# Side-chain requirements of a minibinder against a Chloroflexota DUF2249 domain

A surface that mixes exposed hydrophobic groups with charges poses a double problem: a binder must cover the former while leaving the latter access to water or a polar partner. The site studied here, on a DUF2249 domain-containing protein from Chloroflexota, is such a surface. Methionines, a proline and a tryptophan lie among acidic, basic and neutral polar residues, spread over helix, strand and loop.

Target sequence: MQSVQEIDLRGVPMPGHLKRAISALNEVAEGSEIILTTDQDVVMKYVPSAAAQLRIRVHMSMPAENLWELTLKPTNKEY

Starting binder, 73 residues: SSKELKKQLKQLKRLKRKASPRIAEKIQRHIDLAEVVLEQLKEKSERAIRRIIEIISAEITEIRQMMEQEQNQ

Co-folded model of the target and the binder:
Amino acid sequence: MQSVQEIDLRGVPMPGHLKRAISALNEVAEGSEIILTTDQDVVMKYVPSAAAQLRIRVHMSMPAENLWELTLKPTNKEY
Amino acid sequence: SSKELKKQLKQLKRLKRKASPRIAEKIQRHIDLAEVVLEQLKEKSERAIRRIIEIISAEITEIRQMMEQEQNQ
Repeated sequence: MQSVQEIDLRGVPMPGHLKRAISALNEVAEGSEIILTTDQDVVMKYVPSAAAQLRIRVHMSMPAENLWELTLKPTNKEY
Repeated sequence: SSKELKKQLKQLKRLKRKASPRIAEKIQRHIDLAEVVLEQLKEKSERAIRRIIEIISAEITEIRQMMEQEQNQ
């Protein structure tokens, strides 16, 4: 597996918190795999929808209460 | 089975058909969320599913209020 970038947004204030989450999708579209950690539900309102529109694979889990982990992977070249 | 999430998805789609374009865009983001969760349902913990249901429930309430306010203008 290529190296995976980990981005932890806990402690990052709004609006930068959400902006960083969305900008991560552009990096995934360019080939990066990203694990994104957030404690803000608003990320769930925007990122899975944006990922679907960009054909980015999103895997989401809650390893603890009030904690989301999003694994974002580029789609392989097979559409 | 996540019957409530499927019920919410149907509810969102019904609301979208009646909504203005501005409100429909907001609804579509939550339709997308529900569909992603349902596609990977076996991989989601009960905690995650419950939290998504709560997020969508709050959104449905807000959407109904927004639509009611638009009708009163």

The binder meets the site with its second and third helices and the loop between them. All structures and effects reported here are computed, and none is measured. Each candidate carries one mutation and is compared with the incumbent, the best design up to that point.

## 1. E59→Y

Binder E59, in helix 3, forms a salt bridge with target K45. Introduced into the binder, E59→Y gives a predicted affinity that is severely compromised. The tyrosine finds no lasting partner on the target. A neutral ring cannot supply the charge that complements the lysine, which probably explains the loss.

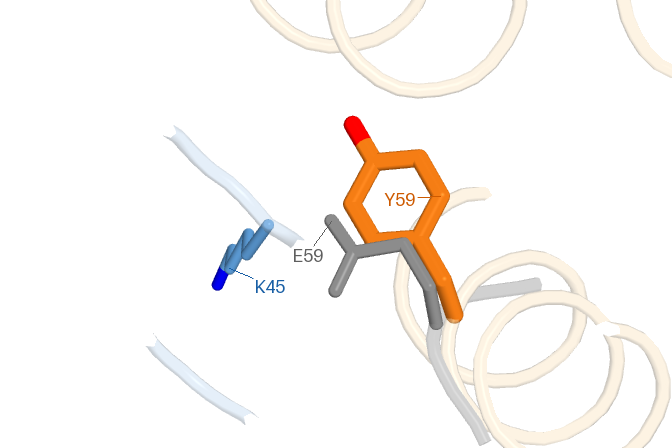
E59→Y beside target K45, with the old side chain in gray, the new one in orange and target residues in blue. Throughout, dashed lines are the polar contacts of just the one model drawn; a bond that most other predictions lack is treated as absent in the text.

## 2. I55→L

Binder I55, in helix 3, rests against target D41 and K45. In the calculation, I55→L appears to weaken binding greatly. The candidate has no reliable docked arrangement, so its contacts cannot be read. The two residues are isomers, which suggests that the position is sensitive to where the side chain branches.

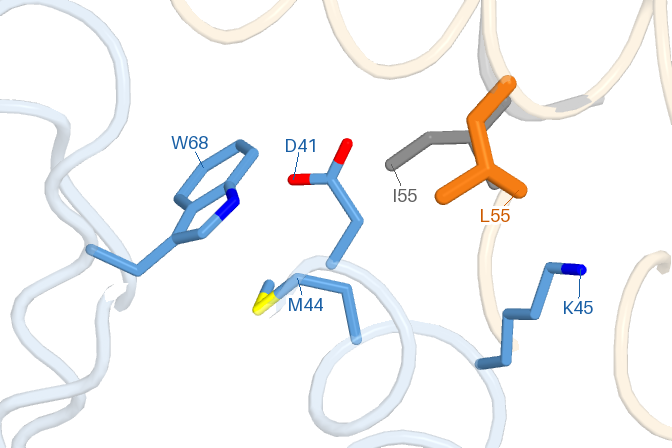
I55→L laid onto the earlier design's pose, with target D41, M44, K45 and W68.

## 3. Q40→H

Binder Q40, in helix 2, hydrogen-bonds to the backbone of target V58, a strand residue. When it comes to Q40→H, predicted binding gets much worse. The binder can no longer be placed with confidence. Histidine also forms hydrogen bonds, but its rigid ring may be unable to reproduce the reach and angle of the glutamine amide.

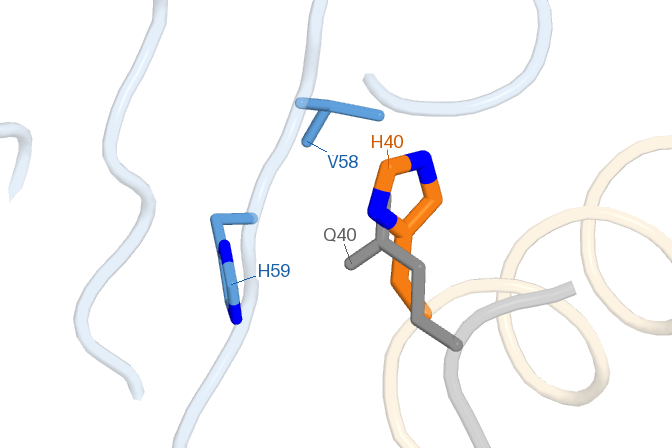
Q40→H laid onto the earlier design's pose, with target V58 and H59.

## 4. R29→F

Binder R29, in helix 2, lies against target Y46 and S49. Once introduced, R29→F gives a modelled affinity that is sharply reduced. Phenylalanine keeps both neighbors, reaches target Q53 and makes a backbone hydrogen bond with S49. These added contacts do not explain the decline, although this fairly polar patch may prefer a flexible, charged side chain.

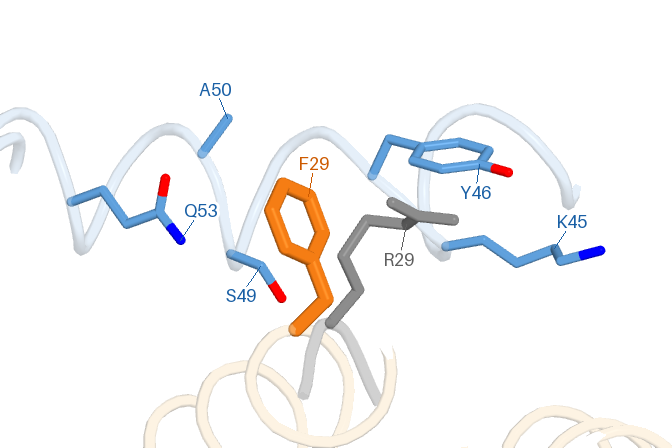
R29→F with target K45, Y46, S49, A50 and Q53.

## 5. R51→L

Binder R51, in helix 3, pairs with the charge of target D41, hydrogen-bonds to N66 and leans on M62 and W68. As modelled, R51→L appears to compromise binding severely. The binder docks differently, with the leucine against target Y46, S49, A50 and Q53. Leucine can replace neither polar interaction, so the original arrangement has probably lost an anchor.

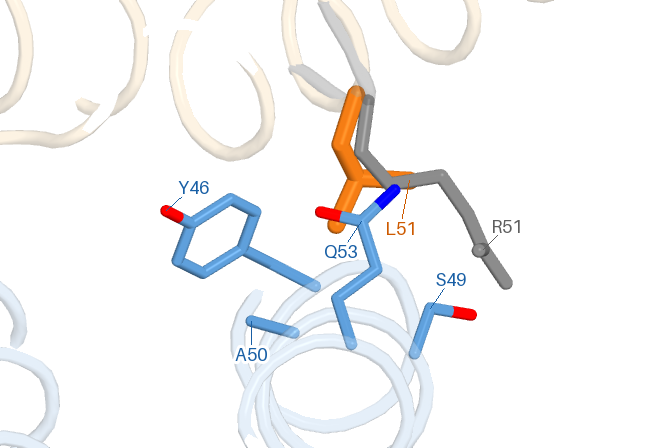
R51→L with the old binder laid onto the new pose, showing target Y46, S49, A50 and Q53.

## 6. V36→W

Binder V36, in helix 2, touches the strand residues V58 and M60 of the target. With V36→W, predicted binding gets far worse. Tryptophan retains both and extends to target M44 and P48, while binder V37 loses touch with M60. The chemistry suits this hydrophobic patch, but the indole may be too bulky for the helix to seat well.

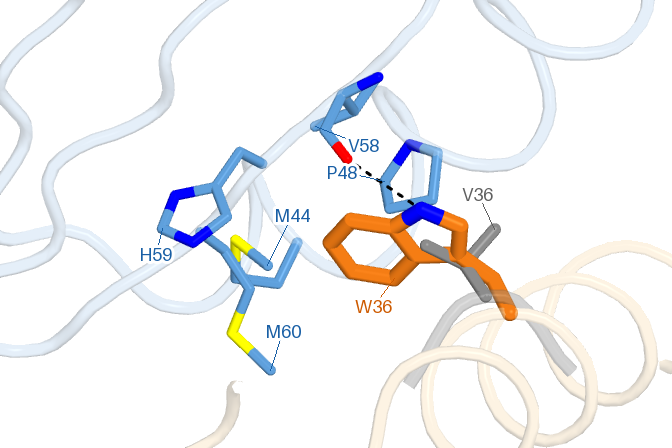
V36→W with target M44, P48, V58, H59 and M60.

## 7. R51→E

The incumbent's R51 links target D41 and N66 with the nonpolar surface of M62 and W68. Introduced here, R51→E gives a computed affinity that is greatly diminished. No dependable complex emerges. Glutamate would set a negative charge near D41, and its failure alongside leucine's points to a need for arginine's positive charge and length.

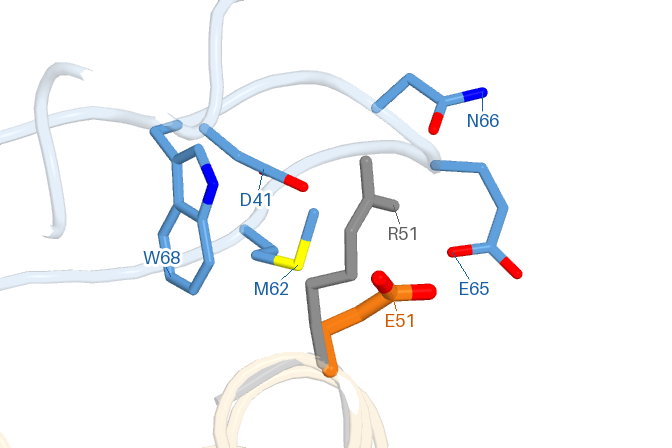
R51→E laid onto the earlier design's pose, with target D41, M62, E65, N66 and W68.

## 8. V36→I

Binder V36 still sits against target V58 and M60. According to the prediction, V36→I appears to boost binding. Isoleucine keeps those contacts and adds target P48, while binder V37 parts from M60. Tryptophan also reaches P48 and costs the V37 contact, so the difference is probably one of size: a single extra carbon fills space without crowding. This candidate becomes the incumbent.

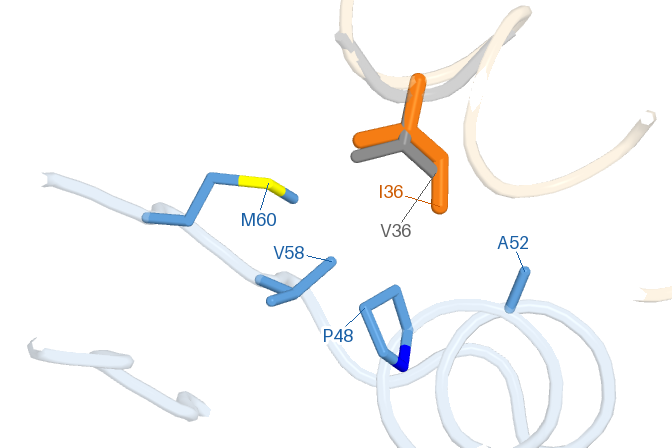
V36→I with target P48, A52, V58 and M60.

## 9. I55→N

In the new incumbent, I55 touches target D41, M44 and K45. As for I55→N, predicted binding gets worse. The binder shifts to another pose, where asparagine meets target Y46 and hydrogen-bonds to S49 and the K45 backbone. Together with the leucine result, this suggests that the original seat depends on isoleucine's particular nonpolar shape.

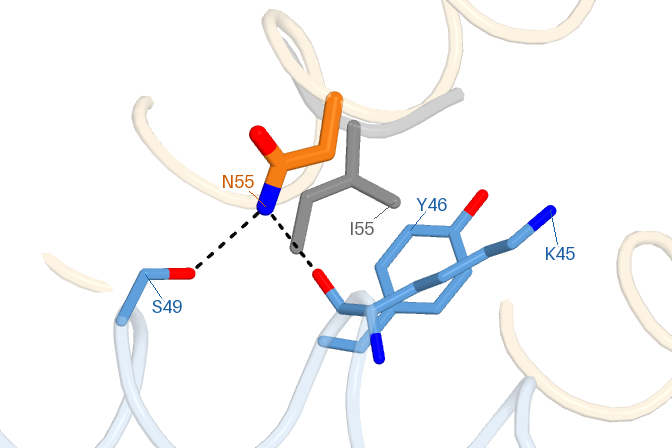
I55→N with the old binder laid onto the new pose, showing target K45, Y46 and S49.

## 10. A48→G

Binder A48, in helix 3, sets its methyl group against target M62 and W68. Placed in the binder, A48→G gives an expected affinity that is severely compromised. The position of the binder becomes uncertain. Glycine removes the methyl and tends to destabilize helices, and either effect could be responsible.

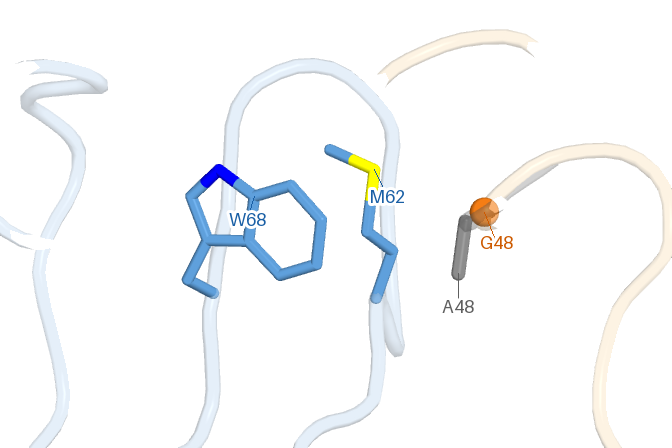
A48→G laid onto the earlier design's pose, with target M62 and W68.

## 11. K44→M

Binder K44, in the loop between the interface helices, lies against target M60. In the model, K44→M appears to strengthen binding. The methionine itself only grazes M60, but binder V37 regains contact with that residue and Q40 adds a hydrogen bond to its backbone, while I36 loses target V58. The benefit may be indirect, with removal of a charge letting helix 2 settle against the strand. The incumbent now carries V36→I/K44→M.

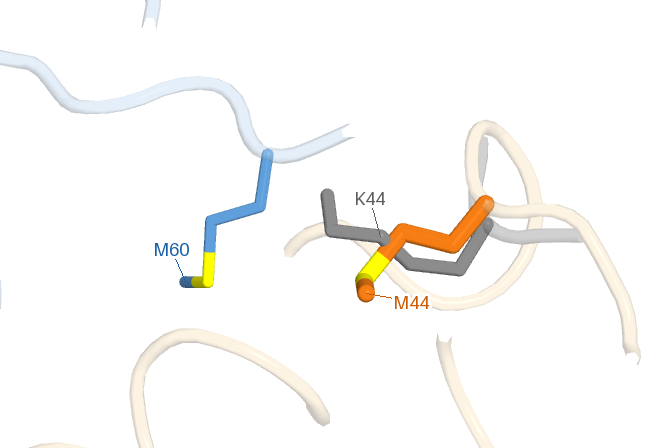
K44→M with target M60.

## 12. A48→D

Binder A48 is nestled against target M62 and W68. When it comes to A48→D, modelled binding gets much worse. Aspartate touches target S61 and M62 and hydrogen-bonds to the M62 backbone, but it loses W68, and binder R47 loses target A64. The new bond probably cannot repay the cost of putting a charge in a tight, nonpolar spot.

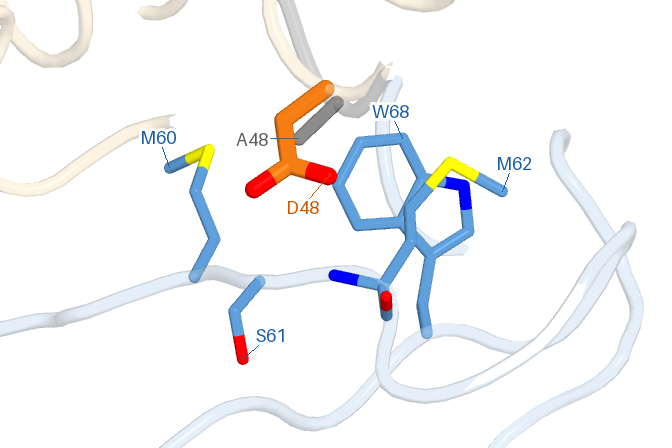
A48→D with target M60, S61, M62 and W68.

## 13. R51→E

Binder R51 retains its contacts with target D41, M62, N66 and W68 in the current incumbent. Introduced into this background, R51→E gives a predicted affinity that is again far lower. Once more, no trustworthy pose is found. The mutations at binder positions 36 and 44 evidently do not offset the charge reversal near target D41.

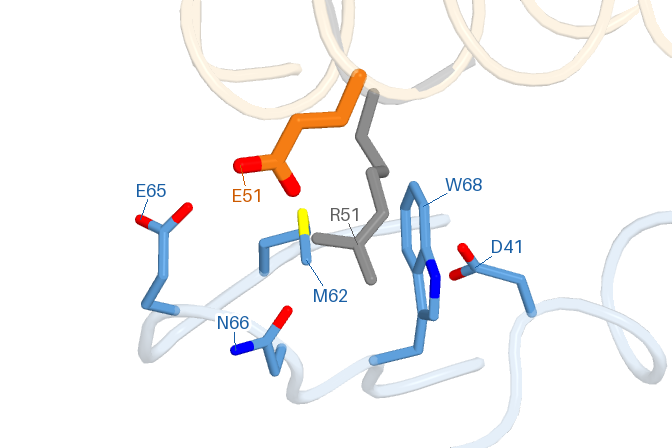
R51→E laid onto the earlier design's pose, with target D41, M62, E65, N66 and W68.

## 14. Q69→E

Binder Q69, near the end of helix 3, has no persistent contact with the target. By calculation, Q69→E appears to be neutral for binding. The glutamate is equally unengaged, so its charge is probably too remote to matter. The incumbent is retained.

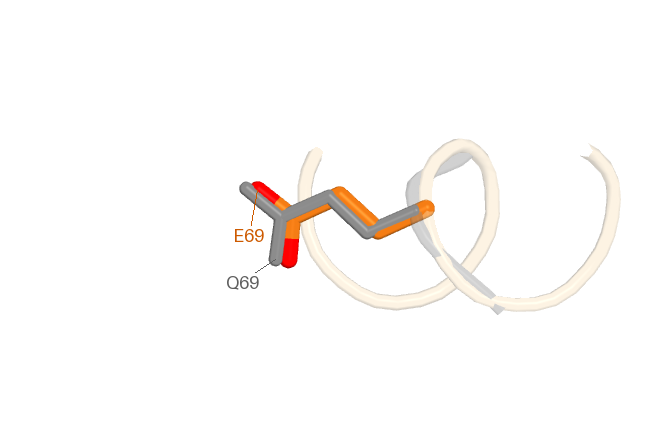
Q69→E, with no target residue close enough to be drawn.

## 15. E54→K

Binder E54 adjoins I55 in helix 3 but has no stable partner on the target. With E54→K, predicted binding stays about where it was. Lysine also makes no lasting contact, and the incumbent stands. In contrast to position 51, this position accepts a charge reversal, probably because it faces solvent.

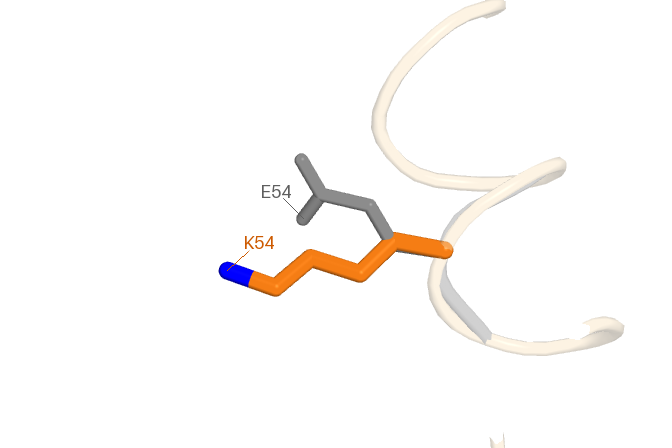
E54→K, with no target residue close enough to be drawn.

## 16. Q28→R

Binder Q28, in helix 2, does not consistently touch the target. Introduced into the binder, Q28→R gives a computed affinity that is essentially conserved. Arginine gains a hydrogen bond to target S49, but an exposed bond of this kind may simply replace one to water. The mutation is not carried forward.

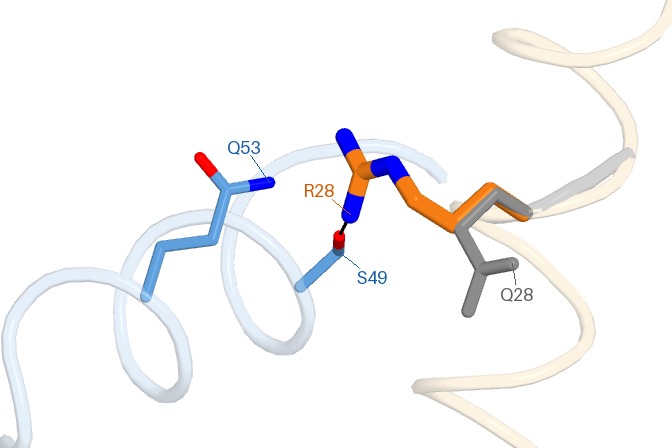
Q28→R with target S49 and Q53.

## 17. A48→W

Binder A48 remains in contact with target M62 and W68. As computed, A48→W appears to compromise binding severely. Tryptophan keeps both and adds target M60 and S61, but binder H30, V37 and R47 stop resting on target K45, M60 and M62, respectively. The ring probably wedges the surfaces apart. With glycine and aspartate also failing, the position seems to need a small nonpolar side chain.

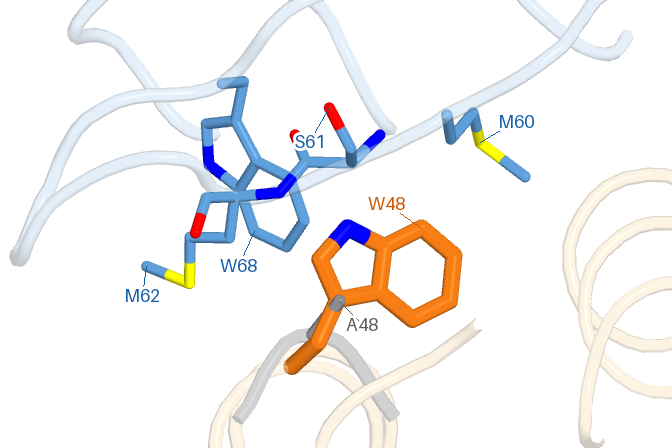
A48→W with target M60, S61, M62 and W68.

## 18. I52→V

Binder I52, in helix 3, lies against target W68. As for I52→V, predicted binding is about unchanged. Valine preserves that contact, and binder M44 now rests on target M60. The carbon removed seems dispensable, but the candidate offers no clear gain and the incumbent stays.

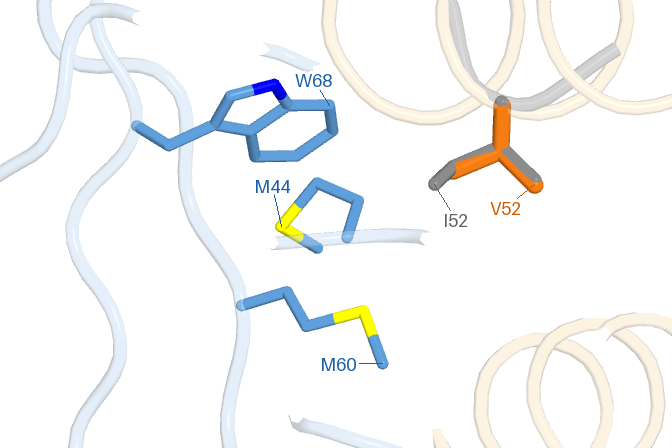
I52→V with target M44, M60 and W68.

## What the predictions favor at this site

The best design overall carries V36→I/K44→M. It is predicted to bind better than the starting binder, and its interface is modelled with confidence.

Final sequence: SSKELKKQLKQLKRLKRKASPRIAEKIQRHIDLAEIVLEQLKEMSERAIRRIIEIISAEITEIRQMMEQEQNQ

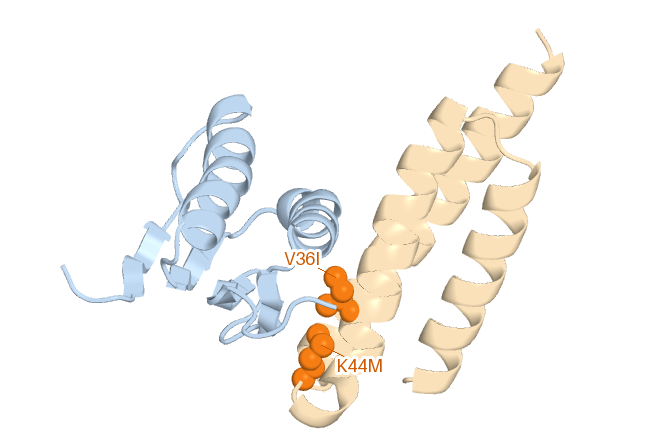
The final complex, with the target in pale blue, the binder in pale orange and the side chains that differ from the start as orange spheres.

The predictions favor closely fitted nonpolar side chains over target P48, M60, M62 and W68. Binder position 36 does best with isoleucine, position 48 with alanine, and position 52 with isoleucine or valine. Isoleucine is also preferred at position 55, against target D41, M44 and K45. In the binder's loop, methionine is favored over lysine at position 44, perhaps through its effect on neighboring contacts.

Around this core, the models favor specific polar partners: binder R51 for target D41 and N66, binder E59 for target K45, and binder Q40 for the backbone of the target strand. Arginine is preferred to phenylalanine at binder position 29. Binder L33 and V37 on target M60, D32 on target S49 and R47 on target E65 also contribute contacts, but are untested. Binder positions 28, 54 and 69 tolerate the charge changes tried.

The predictions argue against tryptophan at binder position 36 or 48, glycine or an acid at 48, leucine or asparagine at 55, histidine at 40, and loss of the charge at 51 or 59. Extra contacts alone are a poor guide, since the aromatic replacements that touch more of this target all lower its predicted affinity for the binder.